# Tuning a helical minibinder against the protease Prp

How do you grip a protein surface that offers so few polar handles? The site in question, on the ribosomal processing cysteine protease Prp from Synergistales, is a set of helices rich in alanine, valine and glycine, with a charged pair at one end and a few polar side chains along the edges. A binder has to cover those nonpolar groups while finding partners or water for the polar ones.

Target sequence: MTEISVGLKDGKKVALVAAGHTGFSGRGSDVVCAGVSALVQALFYGFQEVLKEKGLRSAIDGEKTKMSLDWSACPSQAGDVIAETVIGSLKEIARVYPDHVRILEVHVNELDF

Starting binder, 63 residues: MKDQIKELKKAIAELASTNVSKFKEQKKKDGFSDEETELQVEAYKGGFAHAYNTLSEREAEAD

Both the structures and the changes in binding discussed here come from computation, and none has been checked at the bench.

The binder lays two helices across the site. Helix 1 runs from target A78 and V81 past Y45 and Q41 to A34, a loop passes target D30, and helix 2 returns from target R27 over A38 to T85 and S89. Mutations are always in the binder, and each trial is built on and compared with the reference, meaning the best design up to that point.

## Trial 1: I12F

I12F underperforms the starting design in silico. In helix 1, I12 rests against target A42, whereas the phenylalanine variant yields no reliable complex. Both side chains are hydrophobic, so shape is the likely issue: a rigid ring may not fit where the branched isoleucine does. The starting design remains the reference.

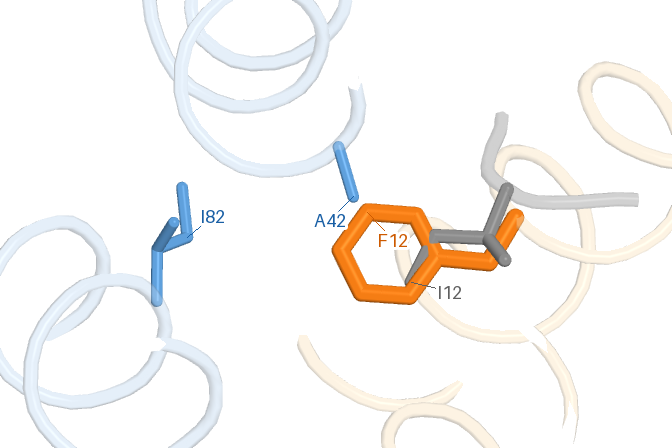
I12F near target A42 and I82, with the old side chain in gray, the new one in orange and target residues in blue. These views use one predicted model apiece and draw its polar contacts as dashes; the discussion ignores those that don't recur across predictions.

## Trial 2: L39E

With L39E, predicted affinity is higher, and this becomes the reference. Leucine and glutamate alike only graze target V31 from helix 2. Elsewhere, binder M1 loses its packing with target A78, and E36 its packing with target R27, so the contacts do not account for the gain. Glutamate might simply suit a partly exposed position near that arginine, although no new salt bridge appears.

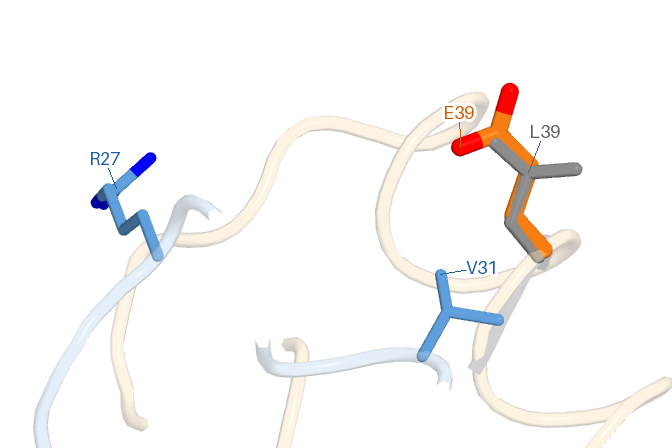
L39E with target R27 and V31.

## Trial 3: R58E

R58E is predicted to bind far worse and is dropped. R58, late in helix 2, hydrogen-bonds to target T85, and with glutamate the binder cannot be placed with confidence. The mutation shortens the side chain, removes its hydrogen-bond donors and reverses its charge. Repulsion from nearby target E84 is a plausible contributor.

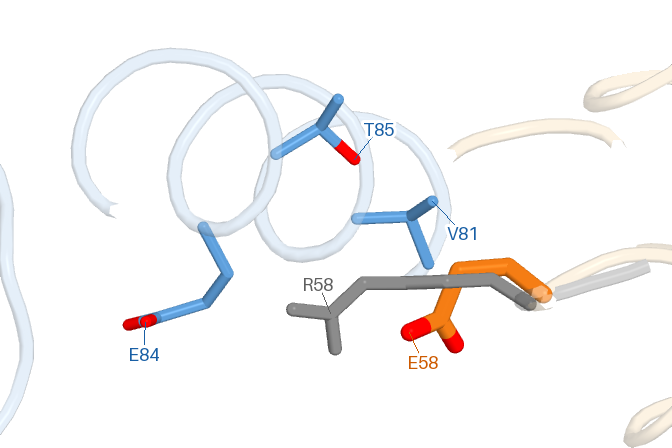
R58E alongside target V81, E84 and T85.

## Trial 4: M1W, L8I, A11Y

Combining M1W, L8I and A11Y makes the modelled interaction much weaker, so the reference stands. Beforehand, M1 lies against target Q77 and V81, L8 against target G46 and V50, and A11 against target Y45. Afterwards there is no dependable pose. Two large aromatics and a branch closer to the backbone could crowd this end of helix 1, but their effects cannot be separated.

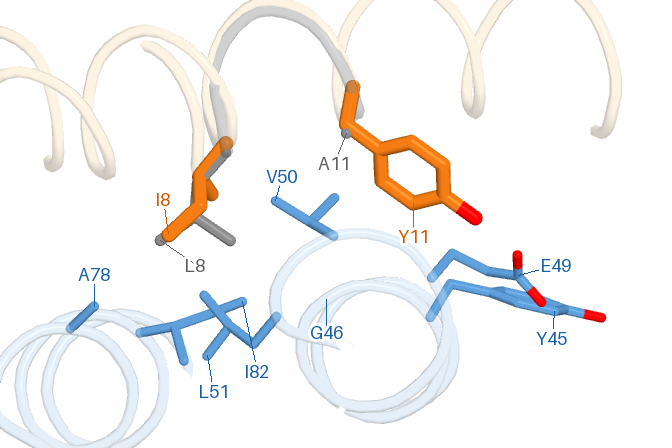
L8I and A11Y among target Y45, G46, V50 and neighbouring residues.

## Trial 5: A51V

A51V comes out far ahead in the prediction and is carried forward. The helix 2 alanine hardly reaches target L39 and T85, while valine packs against target A42. Its extra methyl groups probably fill a little unused space in the nonpolar centre.

The surrounding contacts shift too. Binder Y44 gains packing with target S37, while I5, H50 and L55 lose theirs with target V81, S89 and T85, respectively. A snug centre seems to outweigh those losses.

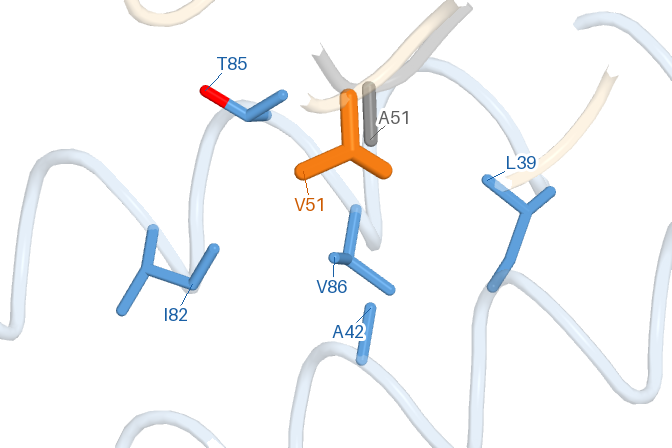
A51V with target L39, A42, I82, T85 and V86.

## Trial 6: I12L, N19K, F48M

The combination I12L, N19K and F48M underperforms by a wide margin in silico and is set aside. In the reference, I12 touches target A42, N19 hydrogen-bonds to target Q41, and F48 covers target A38 and A42. The variant has no convincing pose. Leucine and methionine preserve hydrophobicity but change shape, and lysine replaces a short neutral amide with a long cation. Any of these could disturb the centre.

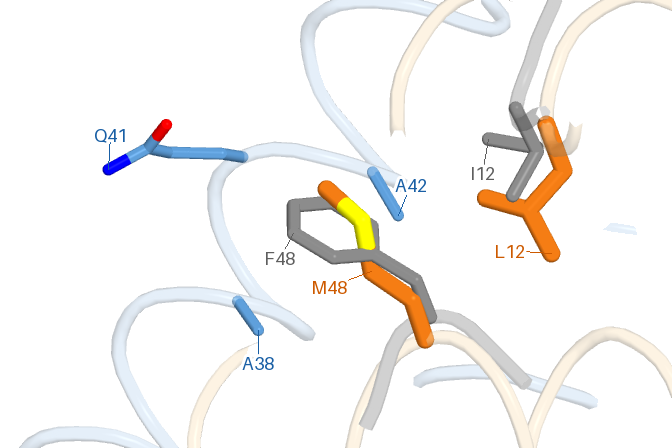
F48M and I12L near target A38, Q41 and A42.

## Trial 7: G47R

Predicted affinity is much lower with G47R, which is not kept. G47 in helix 2 faces target G35, A38 and L39 and makes only glancing contact; with arginine, no trustworthy complex emerges. Sparse contact need not mean spare room. Glycine probably lets the helices approach closely, leaving nowhere to put a long, charged side chain.

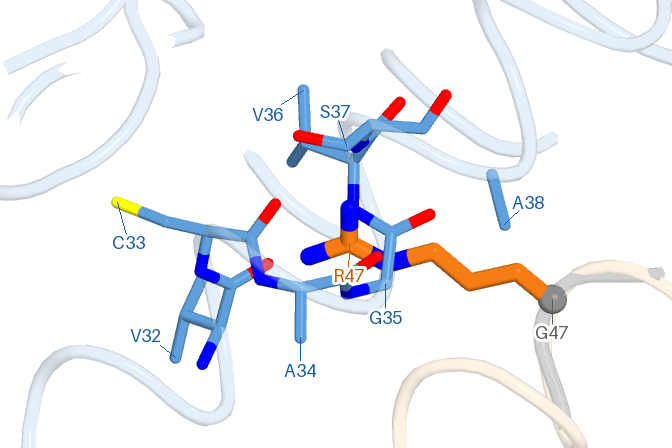
G47R, overlaid on the reference pose, beside target residues V32 to A38.

## Trial 8: E7N, L8A, L15F, F48N

Together, E7N, L8A, L15F and F48N fall far behind in the prediction, and the reference is unchanged. E7 only brushes target V50, but the others pack directly: L8 with target G46, V50 and L51, L15 with target Q41 and Y45, and F48 with target A38 and A42. The variant's placement is uncertain. Trimming L8 and making F48 polar would both sacrifice nonpolar burial, though neither is tested alone.

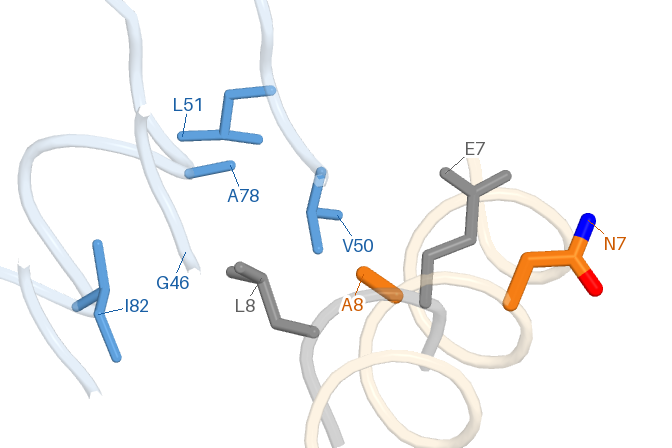
L8A and E7N, overlaid on the reference pose, near target G46, V50, L51, A78 and I82.

## Trial 9: F32Y

F32Y leaves predicted affinity about the same, so the reference keeps phenylalanine. F32, in the connecting loop, lies against target G26. Tyrosine hydrogen-bonds to the backbone of that glycine and to target D30, and also packs against D30. Such bonds may do little more than replace those the same groups would make with water.

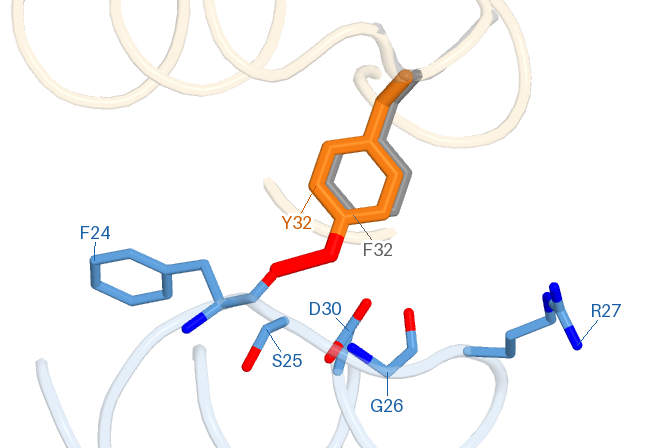
F32Y by target F24, S25, G26, R27 and D30.

## Trial 10: A11D

The modelled interaction gets much weaker with A11D, and the mutation is discarded. The methyl group of A11 sits against target Y45, while the aspartate variant has no well-defined binding mode. A carboxylate here would be partly shielded from water and close to target E49, both likely costs. Aspartate is also a poorer helix former than alanine.

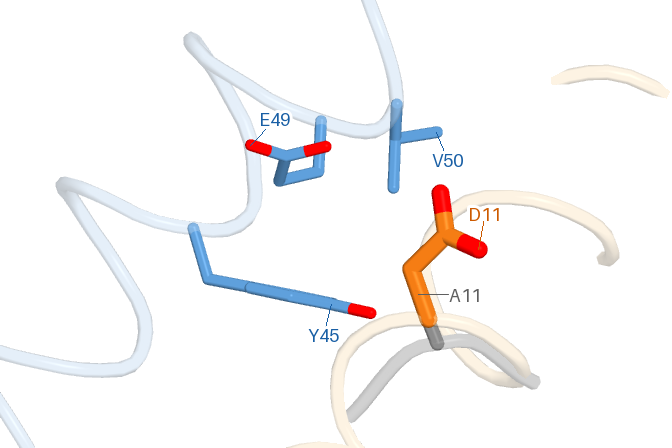
A11D, overlaid on the reference pose, near target Y45, E49 and V50.

## Trial 11: F32Y, Q40K, F48L, R58Y

A variant with F32Y, Q40K, F48L and R58Y is predicted to bind much worse and is not adopted. Y32 merely skims target G26 and S29. Where Q40 packs against target D30 and V31, K40 only grazes target S29, D30 and A34. L48 keeps target A38 but loses A42, and Y58 touches target V81 as arginine does.

Binder K27 gains a hydrogen bond to the backbone of target F24, while L15 loses contact with target Q41. Since F32Y alone is neutral, the other mutations or their combination probably cause the drop by loosening the packing.

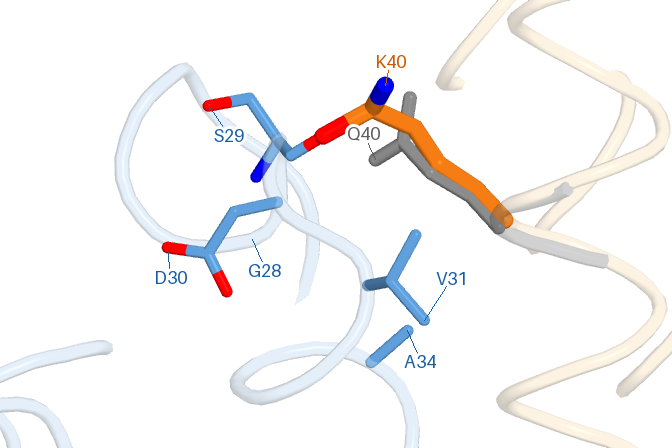
Q40K with target G28, S29, D30, V31 and A34.

## Trial 12: M1L, A11G, T54L

M1L, A11G and T54L together outperform the reference by a wide margin in silico, and all three are retained. L1 keeps methionine's contacts with target Q77 and A78 but not V81, which binder I5 picks up. G11 gives up alanine's packing with target Y45, and L54 lies against target T85 as threonine did. V51 no longer packs with target A42.

These contacts offer no clear explanation. Leucine at 54 is more hydrophobic and more helix-friendly than threonine, and glycine may let helix 1 settle closer, but no mutation can be credited individually.

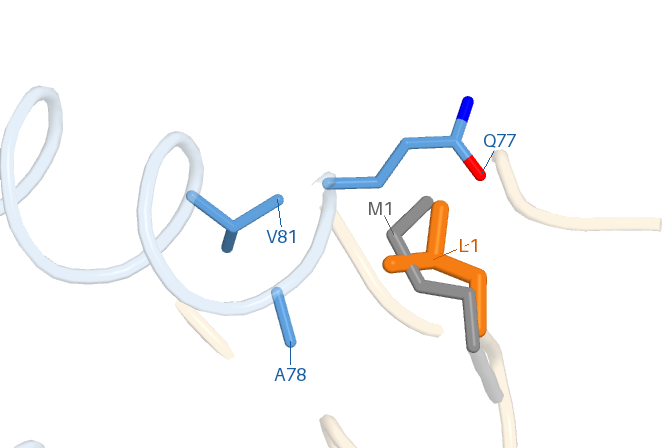
M1L next to target Q77, A78 and V81.

## Trial 13: L55F

L55F lowers predicted affinity sharply, so leucine stays. L55 in helix 2 packs against target I82, and phenylalanine extends that to target T85 and V86. Touching more residues does not guarantee a better fit: the ring may wedge the helices apart or sit in a strained conformation.

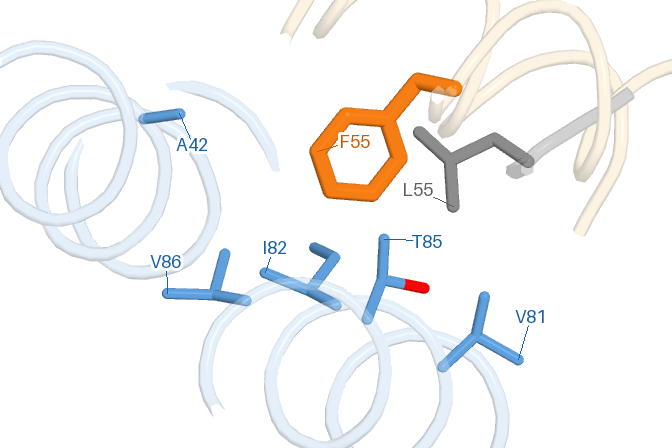
L55F among target A42, V81, I82, T85 and V86.

## Trial 14: F32Y, A43V, K45R, D63N

With F32Y, A43V, K45R and D63N, the modelled interaction gets stronger, and this variant becomes the reference. Y32 adds a hydrogen bond to its packing against target D30. V43 covers target A34 as well as the V31 that alanine touches, and binder E36 gains packing and a salt bridge with target R27. Positions 45 and 63 make no persistent target contact before or after.

F32Y is neutral by itself in an earlier background, which makes the fuller packing of V43 an attractive explanation, although A43V is not isolated.

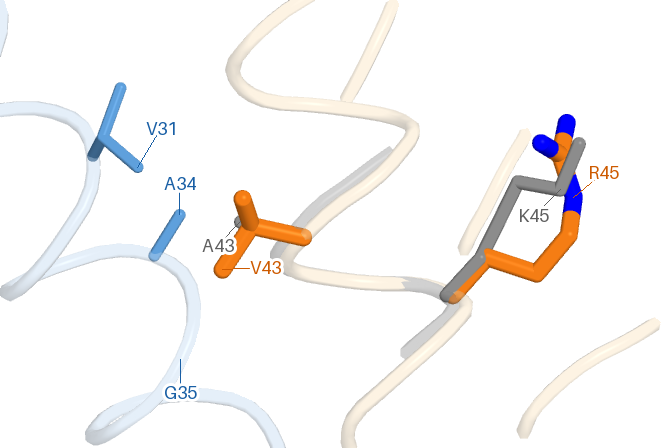
A43V and K45R, with target V31, A34 and G35.

## Trial 15: Q4H

Q4H comes out roughly level in the prediction, and the reference retains glutamine. Both side chains rest against target A78 from the beginning of helix 1. This peripheral position apparently accepts either of these medium-sized polar residues.

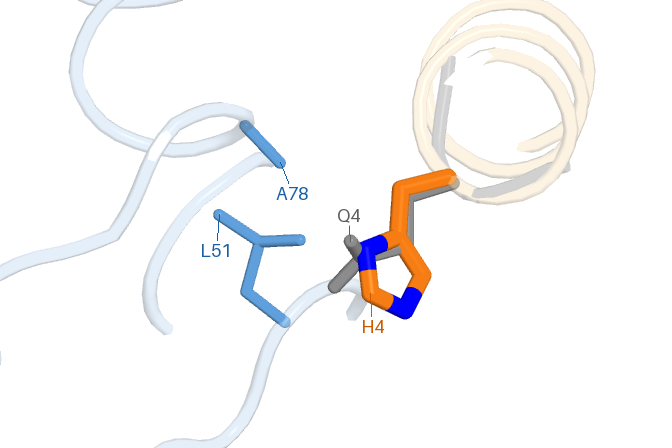
Q4H near target L51 and A78.

## Trial 16: G11L, Y32L, E39L, Q40L

Introducing G11L, Y32L, E39L and Q40L gives a much lower predicted affinity, and none is kept. In the reference, G11 just brushes target Y45 and V50, Y32 hydrogen-bonds to target D30, E39 packs against target V31, and Q40 against both D30 and V31. No credible pose is found for the variant. The leucines strip polar groups from around the target's charged end, undo the favorable L39E and may crowd position 11, with the share of each unknown.

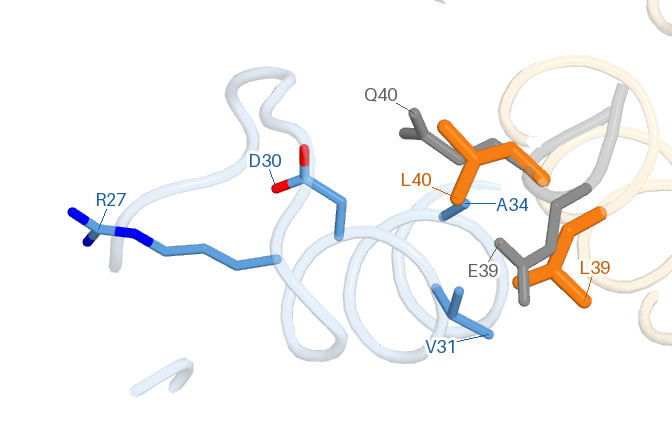
Q40L and E39L with target R27, D30, V31 and A34.

## Trial 17: I12W, L15V, F48L

The set I12W, L15V and F48L ends up far behind in the prediction, leaving the reference in place. I12 and F48 normally share target A42, with F48 also covering target A38 and L15 spanning target Q41 and Y45. The variant cannot be positioned reliably. Enlarging one side chain while shrinking two others does not seem to rebuild the same surface, and tryptophan may meet the same problem as phenylalanine at position 12.

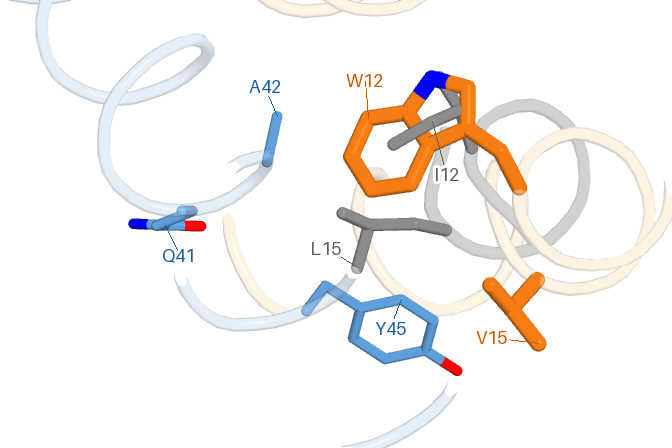
I12W and L15V beside target Q41, A42 and Y45.

## Trial 18: F23Y, Y32I, Y44Q

F23Y, Y32I and Y44Q jointly make the modelled interaction far weaker and are rejected. Y23 only grazes target A34, where F23 packs, and I32 loses tyrosine's hold on target D30. Y44 spans target A34, S37, A38 and Q41 and hydrogen-bonds to Q41; Q44 keeps only A34 and A38, bonding to the A34 backbone instead.

Binder Q40 gains contact with target A34, but F48 loses target A42. The overall loss of aromatic coverage is a likely cause.

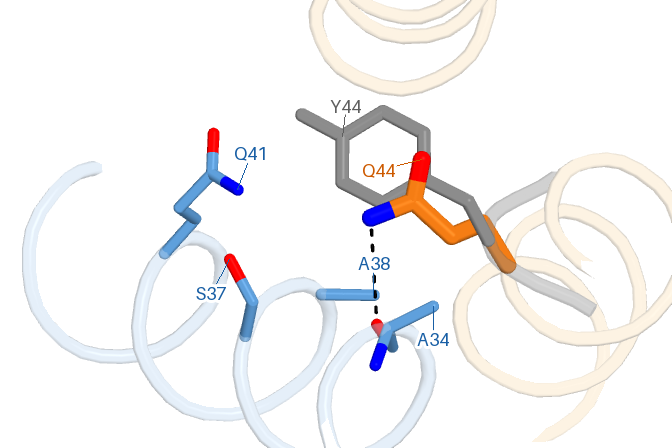
Y44Q with target A34, S37, A38 and Q41.

## Trial 19: I5Y, Q40M, Y44E

The variant carrying I5Y, Q40M and Y44E is predicted to bind far worse, so the reference holds. I5 packs against target V81, Q40 against target D30 and V31, and Y44 along the target helix from A34 to Q41. With the mutations, the pose is unresolved. Replacing a broad ring with a carboxylate over an alanine-rich surface looks costly, though the other two changes may contribute.

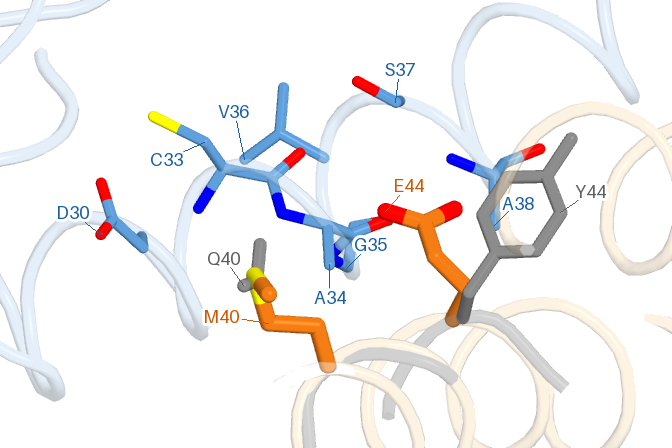
Y44E and Q40M, overlaid on the reference pose, near target D30 and C33 to A38.

## The resulting design and what the target asks for

The best design overall comes from trial 14 and carries M1L, A11G, F32Y, L39E, A43V, K45R, A51V, T54L and D63N. It is predicted to bind far better than the starting binder, with a confidently modelled interface.

Final sequence: LKDQIKELKKGIAELASTNVSKFKEQKKKDGYSDEETEEQVEVYRGGFAHVYNLLSEREAEAN

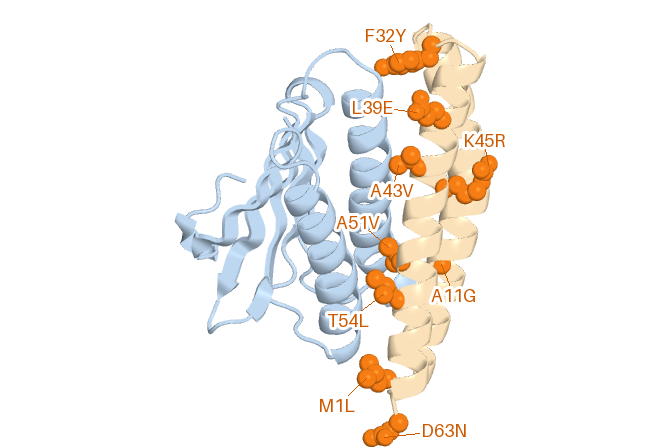
The final complex, with the target in pale blue, the binder in pale orange and side chains that differ from the start as orange spheres.

The predictions favor a closely fitted nonpolar centre. Binder I12 and F48 cover target A42, Y44 lies over target A34 to Q41, and L8, L15 and L55 supply aliphatic packing on target V50, Y45 and I82. Every variant that alters these positions fares worse, though most carry several mutations. Modest growth from alanine to valine is favored at 51 and is part of an improved combination at 43. Positions 11 and 47 appear to need very small side chains.

Around that centre, the models favor polar residues: N19 for target Q41, E36, E39 and Q40 near target R27 and D30, and arginine over glutamate at 58. There is some freedom at the edges, with phenylalanine or tyrosine at 32 and glutamine or histidine at 4. The changes the predictions most clearly disfavor are aromatic rings at 12 or 55, aspartate at 11, arginine at 47 and charge reversal at 58.